Designing an antibody Fv against Lin-28 homolog B

The target is Lin-28 homolog B, an RNA-binding protein that regulates let-7 microRNAs. The site combines an aromatic patch on its strands with loops rich in arginine and lysine.

Target sequence: VLILSTAFFYVVCTCDEEPFEPILAGSGYCKWFNVRMGFGFISMTSSEGKPVDPPLDVFVHQSKLVMEGFRSLREGEQVEFTFKRSSKGLESLRVTGPGGGPCSGSDRRPKGKAPPLKHHFKGIIDHH

Starting Fv: VH: EVQLQESGPSLVKPSQTLSLTCSVTGDSWAQALISWIRKFPGNKLEYMGYILYNGGTDYHPSLKSRISITRDTSKNQHYLQLSSVTTEDTATYYCANLQQGYWGEGTLVTVSA VL: DIVLTQSPATLSVTPGDSVSLSCRASQSVDDDLHWYQQKSHESPRLLIKYASTRLSGIPSRFSGSGSGTDFTLSINSVETEDFGMYFCQQDYDDPLTFGGGTKLEIK

Predicted complex (target, then binder):
């Protein structure tokens, strides 16, 4: 959080500030991934080297996938990732295959019309 | 456990705006993609539209001039508005996460003078 | 819009019978075709995704087959709890559409 004015940033920080959340390491497998929508979920089975049972769902966006070409995950694919807690839940920050290699990805490709984009989120989607 | 629940008035007069709320509890990521579907008398289902985690929306072309889907993620609530209703809009309205197969219980809305 | 035509509209059977429900798409939807069950006074329940993949917890008597335009939901040895409506749904292209449904009822 940038503090330029104590009075102004106090009000802004108390209204919109999210608490600091540590970046954690996890592993698991792709629960599902919708290639047309560009997002899905990982079932996390290990966090910081400790088992997670039952697995916890972690949101994944295609822009966080480390791989060549079309960024996607295949259902059941093993992954390693960093993540944090956000106001919506657990969110991945960087996703690889086992050992830090590239993700394998899905054979499915987007069909039909591209999903709608809100103008405010264009920066997230424009990472071509 | 994820739960979706529709709420709003059960009776709406013709020409008014139908307004419904979908409340999501449990896994907050269940609301990453929320669709609205209605079931008419006679068991016909109609997709109405959806809203994504990024705020993007899609609407069925036949409803596009009268429908609005919005959300308030801080309240875990999603909103359907359908303007200029007629008796043909009488249906059970559902909110759903179709990707994961989660559906609300549905709420019957009757449009009658 | 992609039109999904389900047949028959009504299927009257005795528990223990095996049945097949048809869904035909007006154009190819590849395998982006999903099956729902809706029992009386309940919300729809997703049974089969991507034409043939049964969801966890769905009994093995349910199976799906087909691709492109012709799809089938099979129920091997119908049980009394299976009566209700069955819908197919495509998400190959917007707008998402549902079939008209097949009512499975006791004879």
């Amino acid at each position: 959080v940038l503090i330029l004015s104590t009075a102004f940033f106090y009000v802004v920080c108390t209204c919109d500030e999210e608490p600091f959340e540590p970046i954690l390491a996890g592993s698991g497998y792709c629960k599902w991934f919708n290639v047309r929508m560009g997002f899905g979920f990982i079932s996390m089975t290990s966090s910081e080297g400790k088992p997670v049972d039952p697995p916890l769902d972690v949101f994944v966006h295609q822009s966080k996938l480390v791989m060549e070409g079309f960024r996607s995950l295949r259902e059941g694919e093993q992954v390693e990732f960093t993540f944090k807690r956000s106001s919506k839940g657990l969110e991945s920050l960087r996703v690889t295959g086992p050992g830090g290699g590239p993700c394998s990805g899905s054979d499915r490709r987007p069909k039909g019309k591209a999903p709608p984009l809100k103008h405010h989120f264009k920066g997230i989607i424009d990472h071509h | 456990e994820v739960q979706l629940q529709e709420s709003g008035p059960s009776l709406v007069k013709p020409s008014q705006t139908l307004s419904l709320t979908c409340s999501v509890t449990g896994d907050s990521w269940a609301q990453a993609l929320i669709s609205w579907i209605r079931k008419f008398p006679g068991n016909k289902l109609e997709y109405m539209g959806y809203i994504l985690y990024n705020g993007g929306t899609d609407y069925h072309p036949s409803l596009k001039s009268r429908i609005s889907i919005t959300r308030d993620t801080s309240k875990n609530q999603h909103y359907l508005q359908l303007s200029s209703v007629t008796t043909e809009d009488t249906a059970t309205y559902y909110c759903a996460n179709l990707q994961q197969g989660y559906w609300g219980e549905g709420t019957l809305v009757t449009v009658s003078a | 819009d992609i039109v999904l035509t389900q047949s028959p509209a009504t299927l009257s059977v005795t528990p223990g019978d095996s049945v097949s429900l048809s869904c035909r798409a007006s154009q190819s939807v590849d395998d982006d075709l999903h099956w729902y069950q809706q029992k009386s006074h309940e919300s729809p329940r997703l049974l089969i995704k991507y034409a043939s993949t049964r969801l966890s917890g769905i009994p093995s008597r349910f199976s799906g087959s087909g691709s492109g335009t012709d799809f089938t939901l099979s129920i091997n040895s119908v049980e009394t709890e299976d009566f209700g409506m069955y819908f197919c749904q495509q998400d190959y292209d917007d707008p998402l559409t549902f079939g008209g449904g097949t009512k499975l009822e006791i004879k």

All structures and binding outcomes here come from computation, not measurement. Numbering runs sequentially along each chain rather than by an antibody scheme. Fv residues are labelled heavy or light, and all others belong to the target. Each step mutates the template, the best design so far, and is compared with it.

Step 1. What do heavy N54V/G55A/G56K and light D93Y do? In CDR-H2, heavy N54 rests on target F121 and the glycines graze K118, while light D93 in CDR-L3 touches G112. Result: The variant ranks lower. The pose shifts and light Y93 lies along G112, K113 and A114, but the mutated heavy positions hold no steady contact, and heavy Y50 and heavy L52 leave P116. The lost CDR-H2 packing may outweigh the tyrosine's gains.

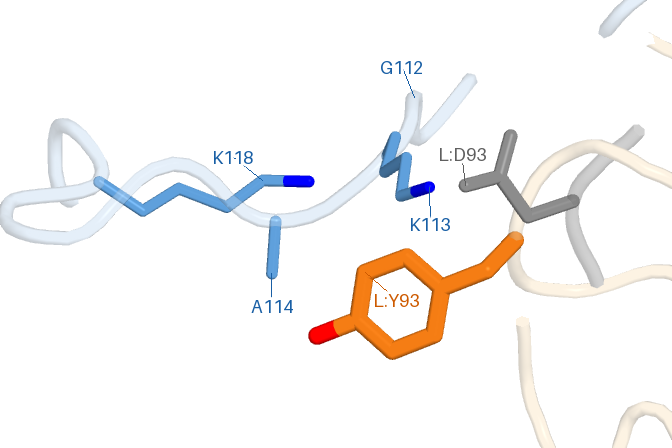
Light D93Y near target G112, K113 and A114, with the old side chain gray, the new one orange and target residues blue. These views use one predicted model apiece and draw its polar contacts as dashes; only those that persist from model to model count as bonds in the text.

Step 2. How does heavy Y53L/G55L/Q99P fare? Heavy Y53 sits against target F39 and F59, heavy G55 grazes K118, and heavy Q99 in CDR-H3 touches W32 and hydrogen-bonds to N34. Result: The change is computed to be unfavorable. Heavy L53 meets K88 and I124 instead, heavy L55 finds no steady partner, and heavy P99 keeps W32 without the hydrogen bond. Losing either the aromatic packing or that bond could be responsible.

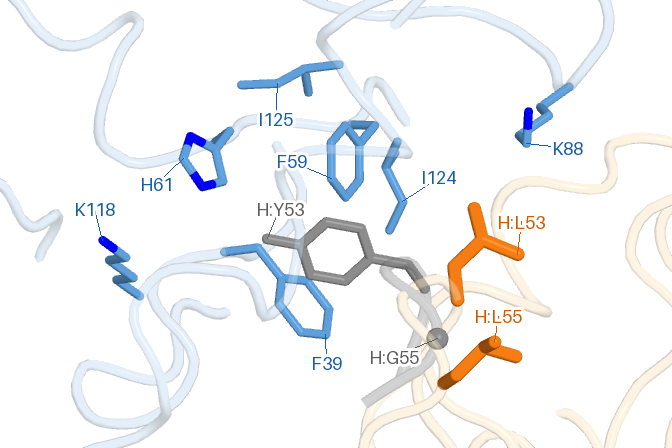
Heavy Y53L/G55L with target F39, F59, K88, K118 and I124.

Step 3. What follows from heavy A32Y/D58N/L98I? Heavy A32 in CDR-H1 touches target F39 and F41, heavy D58 skims P116, and heavy L98 has no steady contact. Result: This design ranks higher and becomes the template. Heavy Y32 lies against K88, while the other mutated residues make no lasting contact. In the shifted pose, heavy W29 reaches E91 and light D91 hydrogen-bonds to N34 and R36, although heavy S28 loses its bond to K88. The repositioning may explain the gain, but no mutation can be credited alone.

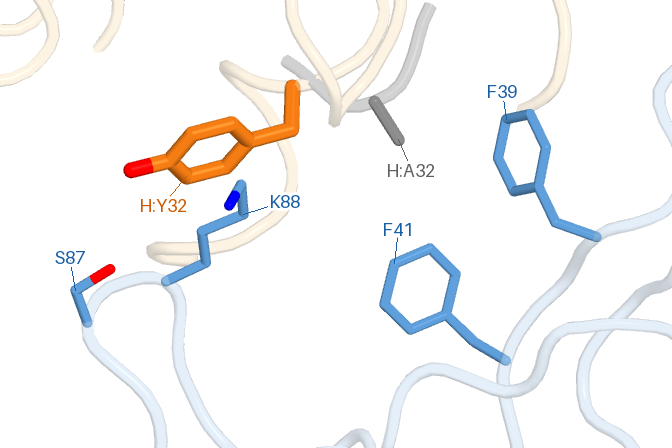
Heavy A32Y with target F39, F41 and K88.

Step 4. What about heavy S28N/G55V with light D94K? Heavy S28 brushes target K88, heavy G55 has no steady partner, and light D94 forms a salt bridge with R36. Result: By the model, the variant is far less likely to bind, and it cannot be placed reliably. One plausible cause is that lysine turns an attraction to R36 into repulsion.

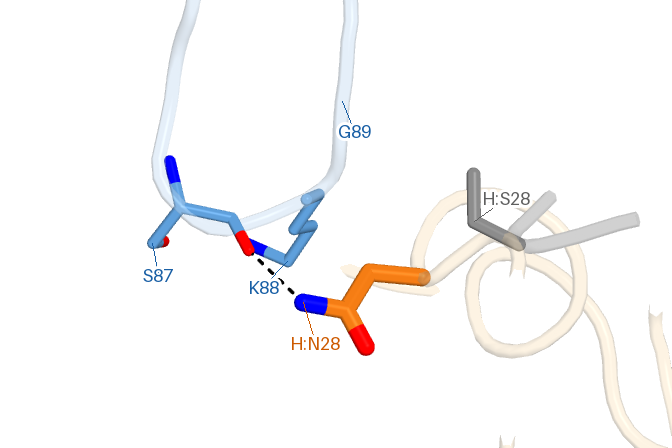
Heavy S28N beside target S87, K88 and G89.

Step 5. Where does heavy Y53I with light Y50W/D91N rank? Heavy Y53 contacts target F39 and F59, light Y50 in CDR-L2 lies against R108, and light D91 bonds to N34 and R36. Result: It ranks far lower, with no dependable pose to inspect. Isoleucine may fit the phenylalanines poorly, or tryptophan may be too bulky beside R108, but the effects cannot be separated.

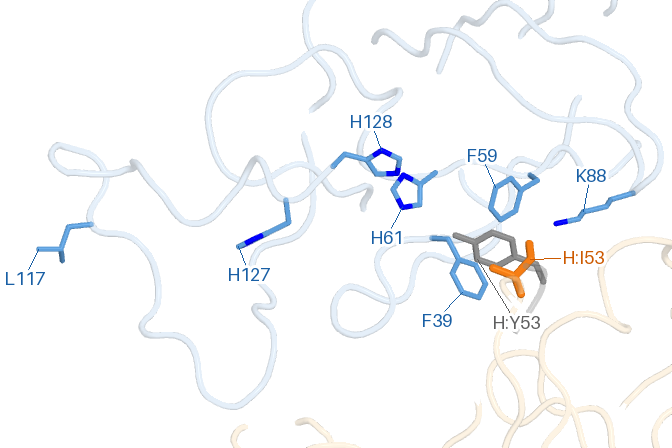
Heavy Y53I with target F39, F59 and H61.

Step 6. What is the effect of heavy W29L with light D94Y? Heavy W29 in CDR-H1 spans target F41, F59, K88, G89 and E91, and light D94 pairs with R36. Result: The combination is computed to be unfavorable. Heavy L29 reaches only F41 and D57, and light Y94 touches R36 and A114. The pose shifts, bringing heavy Y32 onto F41 and F59 but breaking the salt bridge from light D91 to R36. Leucine probably cannot cover the surface that the broad indole ring does.

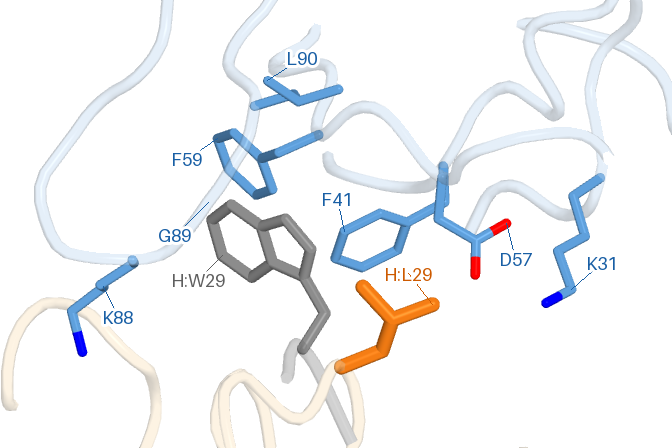
Heavy W29L among target F41, D57, F59, K88 and G89.

Step 7. How does heavy L52I/Y53V/N54K with light Y50L compare? Heavy L52 touches target F39, heavy Y53 touches F39 and F59, heavy N54 has no steady contact, and light Y50 meets R108. Result: Binding is far less likely, by the model, and no trustworthy pose emerges. Replacing both tyrosines with smaller aliphatic residues may remove flat surfaces suited to phenylalanine and arginine.

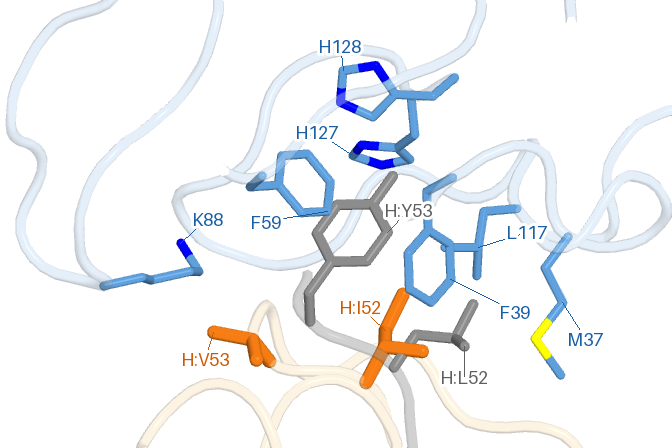
Heavy L52I/Y53V, laid onto the template's pose, near target M37, F39 and F59.

Step 8. What happens with heavy Y32E/L33I/L52N/Y53S? Heavy Y32 rests on target K88, heavy L33 skims M37 and F39, heavy L52 touches F39, and heavy Y53 meets F39 and F59. Result: The set is computed to be strongly unfavorable. Its placement is too uncertain to assign contacts, but small polar side chains probably suit this hydrophobic patch poorly.

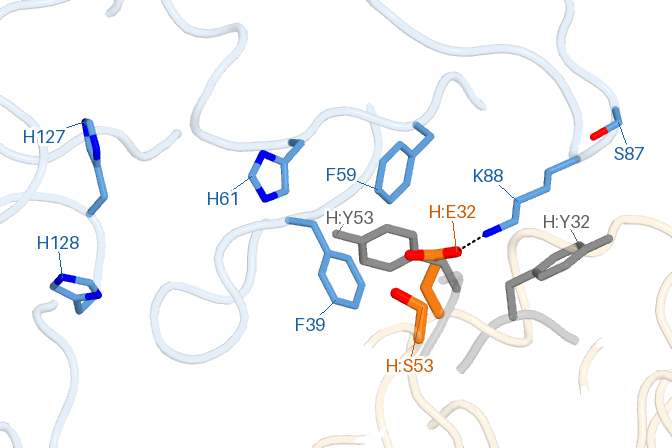
Heavy Y32E/Y53S with target F39, F59 and K88.

Step 9. What does light D93N/L96I do in CDR-L3? Light D93 forms salt bridges with target K111 and K113, and light L96 grazes R36. Result: The design ranks lower. Light N93 has no steady contact, while light I96 still only grazes R36. The pose shifts, and heavy W29 leaves F59, K88 and G89. Asparagine is close to aspartate in shape, so the missing charge is a likely contributor.

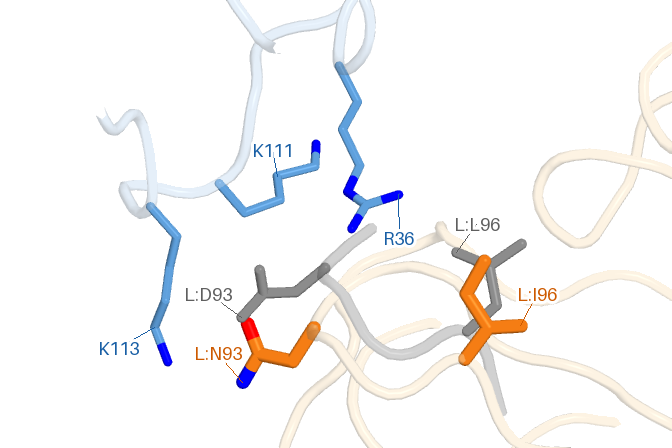
Light D93N/L96I with target R36, K111 and K113.

Step 10. How does light D91N/Y92T fare? Light D91 hydrogen-bonds to target N34 and holds R36 by a salt bridge and a backbone hydrogen bond, while light Y92 rests on P110 and K111. Result: The variant is more likely to bind, by the model, and is the new template. Light N91 keeps the backbone bond to R36. Light T92 touches K111 and bonds through its backbone to R36 and G112. As the pose shifts, CDR-H2 regains packing on M37 and P116. These gains may offset the lost charge pairing, though neither mutation is isolated.

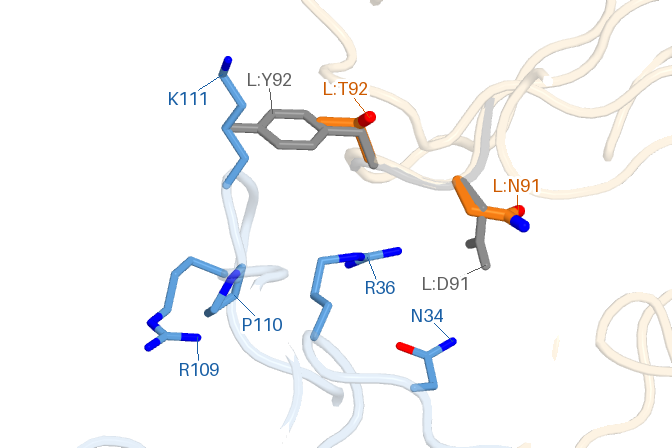
Light D91N/Y92T with target N34, R36, P110 and K111.

Step 11. What comes of light Y50E/D93W? Light Y50 lies against target R108, and light D93 touches G112 and holds K113 by a hydrogen bond and a salt bridge. Result: The pair ranks far lower, even though light E50 makes a salt bridge with R108. Light W93 touches K111 and G112 without bonding to K113, heavy Y32 leaves K88, and CDR-H2 leaves P116. The new salt bridge apparently cannot repay these losses.

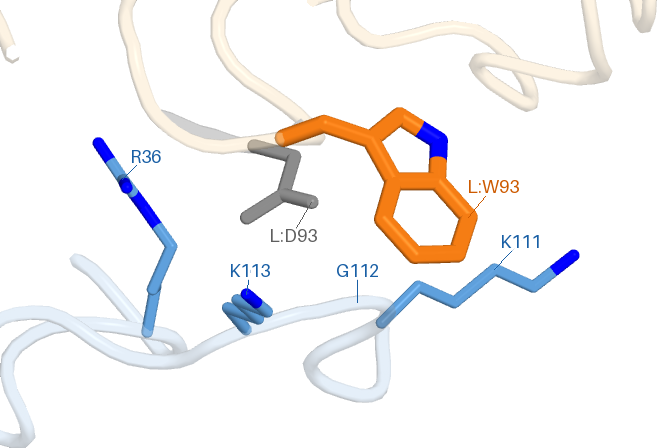
Light D93W beside target K111, G112 and K113.

Step 12. What about heavy Y53V with light K49L/Y50M/D93E? Heavy Y53 contacts target F39 and F59, light K49 in the framework pairs with E75, light Y50 meets R108, and light D93 holds K113. Result: These mutations are computed to be highly unfavorable, and the complex has no reliable pose. Removing both rings along with the partner of E75 is a plausible cause, and the longer glutamate may also fit differently.

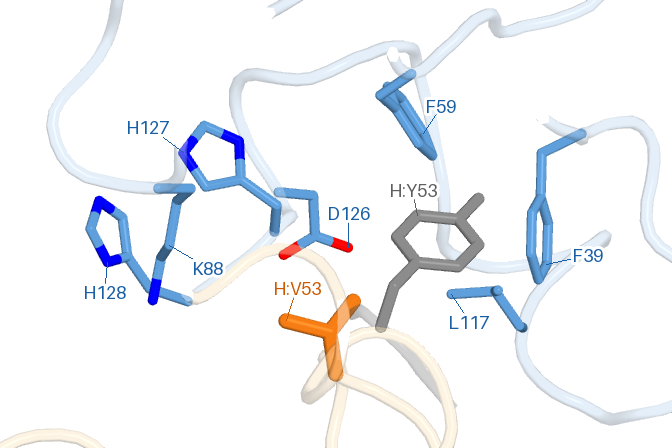
Heavy Y53V with target F39, F59 and K88.

Step 13. Where does heavy T57V with light L96E rank? Heavy T57 in CDR-H2 only brushes target P116, as light L96 does R36. Result: It ranks far lower. Light E96 gains a salt bridge with R36, light T92 loses its packing on K111, and heavy R71 approaches the similarly charged K88. These contacts do not readily explain so large a drop.

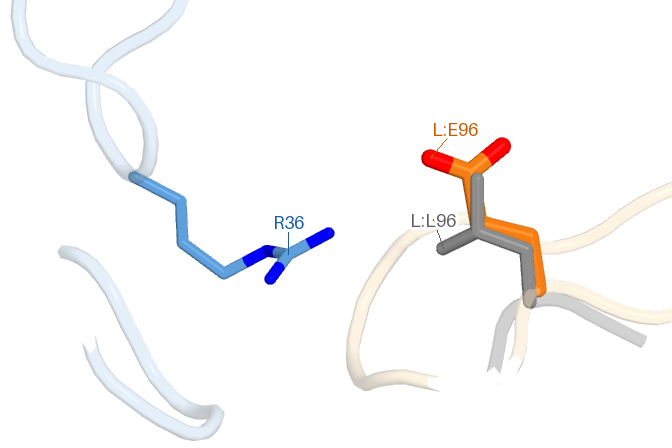
Light L96E beside target R36.

Step 14. What do heavy L52I and light D30S/T92Y/D94L do? Heavy L52 touches target M37 and P116, light D30 in CDR-L1 pairs with K111, light T92 bonds to R36 and G112, and light D94 bonds to R36 and K113. Result: The set is computed to be favorable and becomes the template. The pose shifts, with heavy I52 on F39, light Y92 on K111, light L94 against R36 and light S30 without a steady partner. Heavy L33 gains W32 and M37, and light Q27 hydrogen-bonds to K111. Better hydrophobic packing may compensate for the surrendered salt bridges.

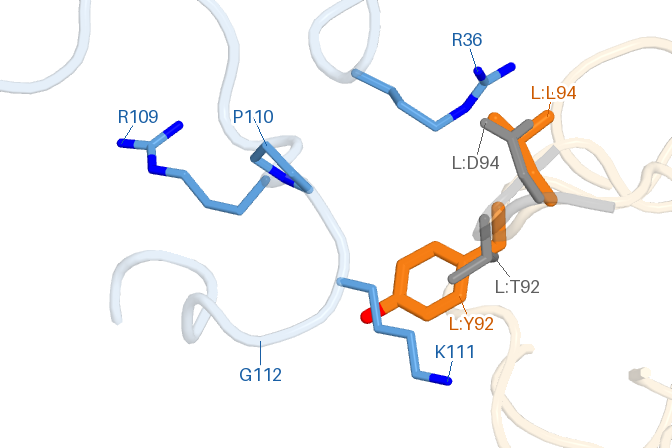
Light T92Y/D94L with target R36, K111 and G112.

Step 15. How does heavy L33M with light D31L compare? Heavy L33 sits against target W32 and M37, and light D31 forms a salt bridge with R108. Result: The model makes this variant far less likely to bind. Heavy M33 keeps only M37, light L31 has no steady contact, and heavy W29 leaves E91. Losing the charge pair, the W32 packing or both probably accounts for the drop.

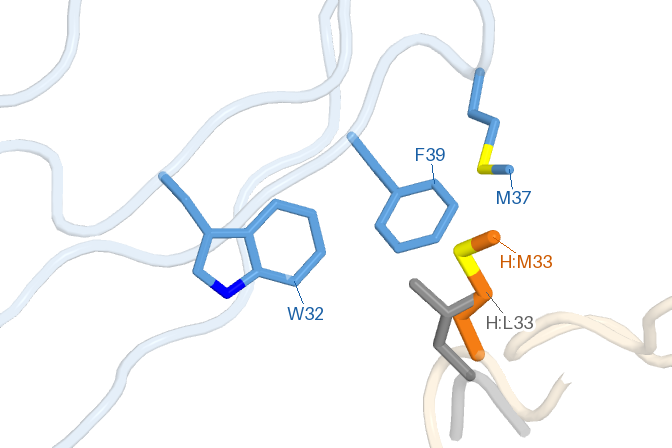
Heavy L33M with target W32, M37 and F39.

The best design overall comes from step 14 and ranks far higher than the start, with a confidently predicted interface. It carries heavy A32Y/L52I/D58N/L98I and light D30S/D91N/D94L, accumulated in steps 3, 10 and 14, with light position 92 back to tyrosine.

Final Fv: VH: EVQLQESGPSLVKPSQTLSLTCSVTGDSWAQYLISWIRKFPGNKLEYMGYIIYNGGTNYHPSLKSRISITRDTSKNQHYLQLSSVTTEDTATYYCANIQQGYWGEGTLVTVSA VL: DIVLTQSPATLSVTPGDSVSLSCRASQSVSDDLHWYQQKSHESPRLLIKYASTRLSGIPSRFSGSGSGTDFTLSINSVETEDFGMYFCQQNYDLPLTFGGGTKLEIK

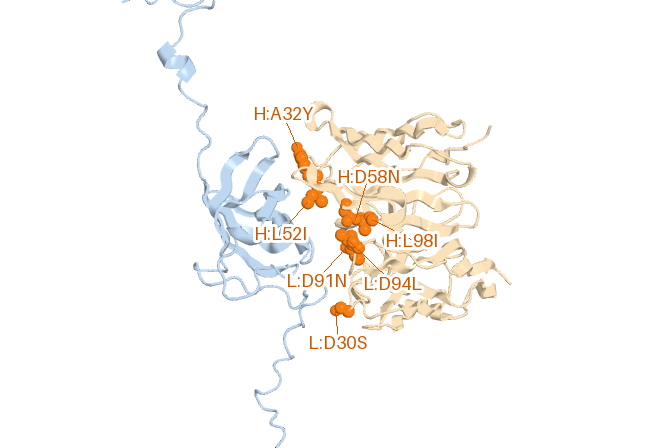
The whole final complex, with the target pale blue, the Fv pale orange and side chains that differ from the start as orange spheres.

What does this target want from a binder? On the aromatic patch, the predictions favor large rings: heavy W29 against F41 and F59, and heavy Y53 against F39 and F59. Around them, the best design places heavy Y32 on K88, aliphatic heavy L33 and heavy I52 across W32, M37 and F39, and heavy Q99 in a hydrogen bond with N34.

Along the loops, the predictions favor aspartates at light 31 and light 93, facing R108 and the nearby lysines, plus light Y50 against R108 and light K49 opposite E75. Near R36, neutral light N91 and light L94 are accommodated.

They disfavor designs that shrink heavy W29 or heavy Y53, replace light Y50, light D31 or light D93, or put lysine at light 94. Adding acids to face the arginines, as at light 50 and light 96, creates salt bridges in designs that still rank far lower. Because every step combines mutations, these preferences for individual positions remain inferences.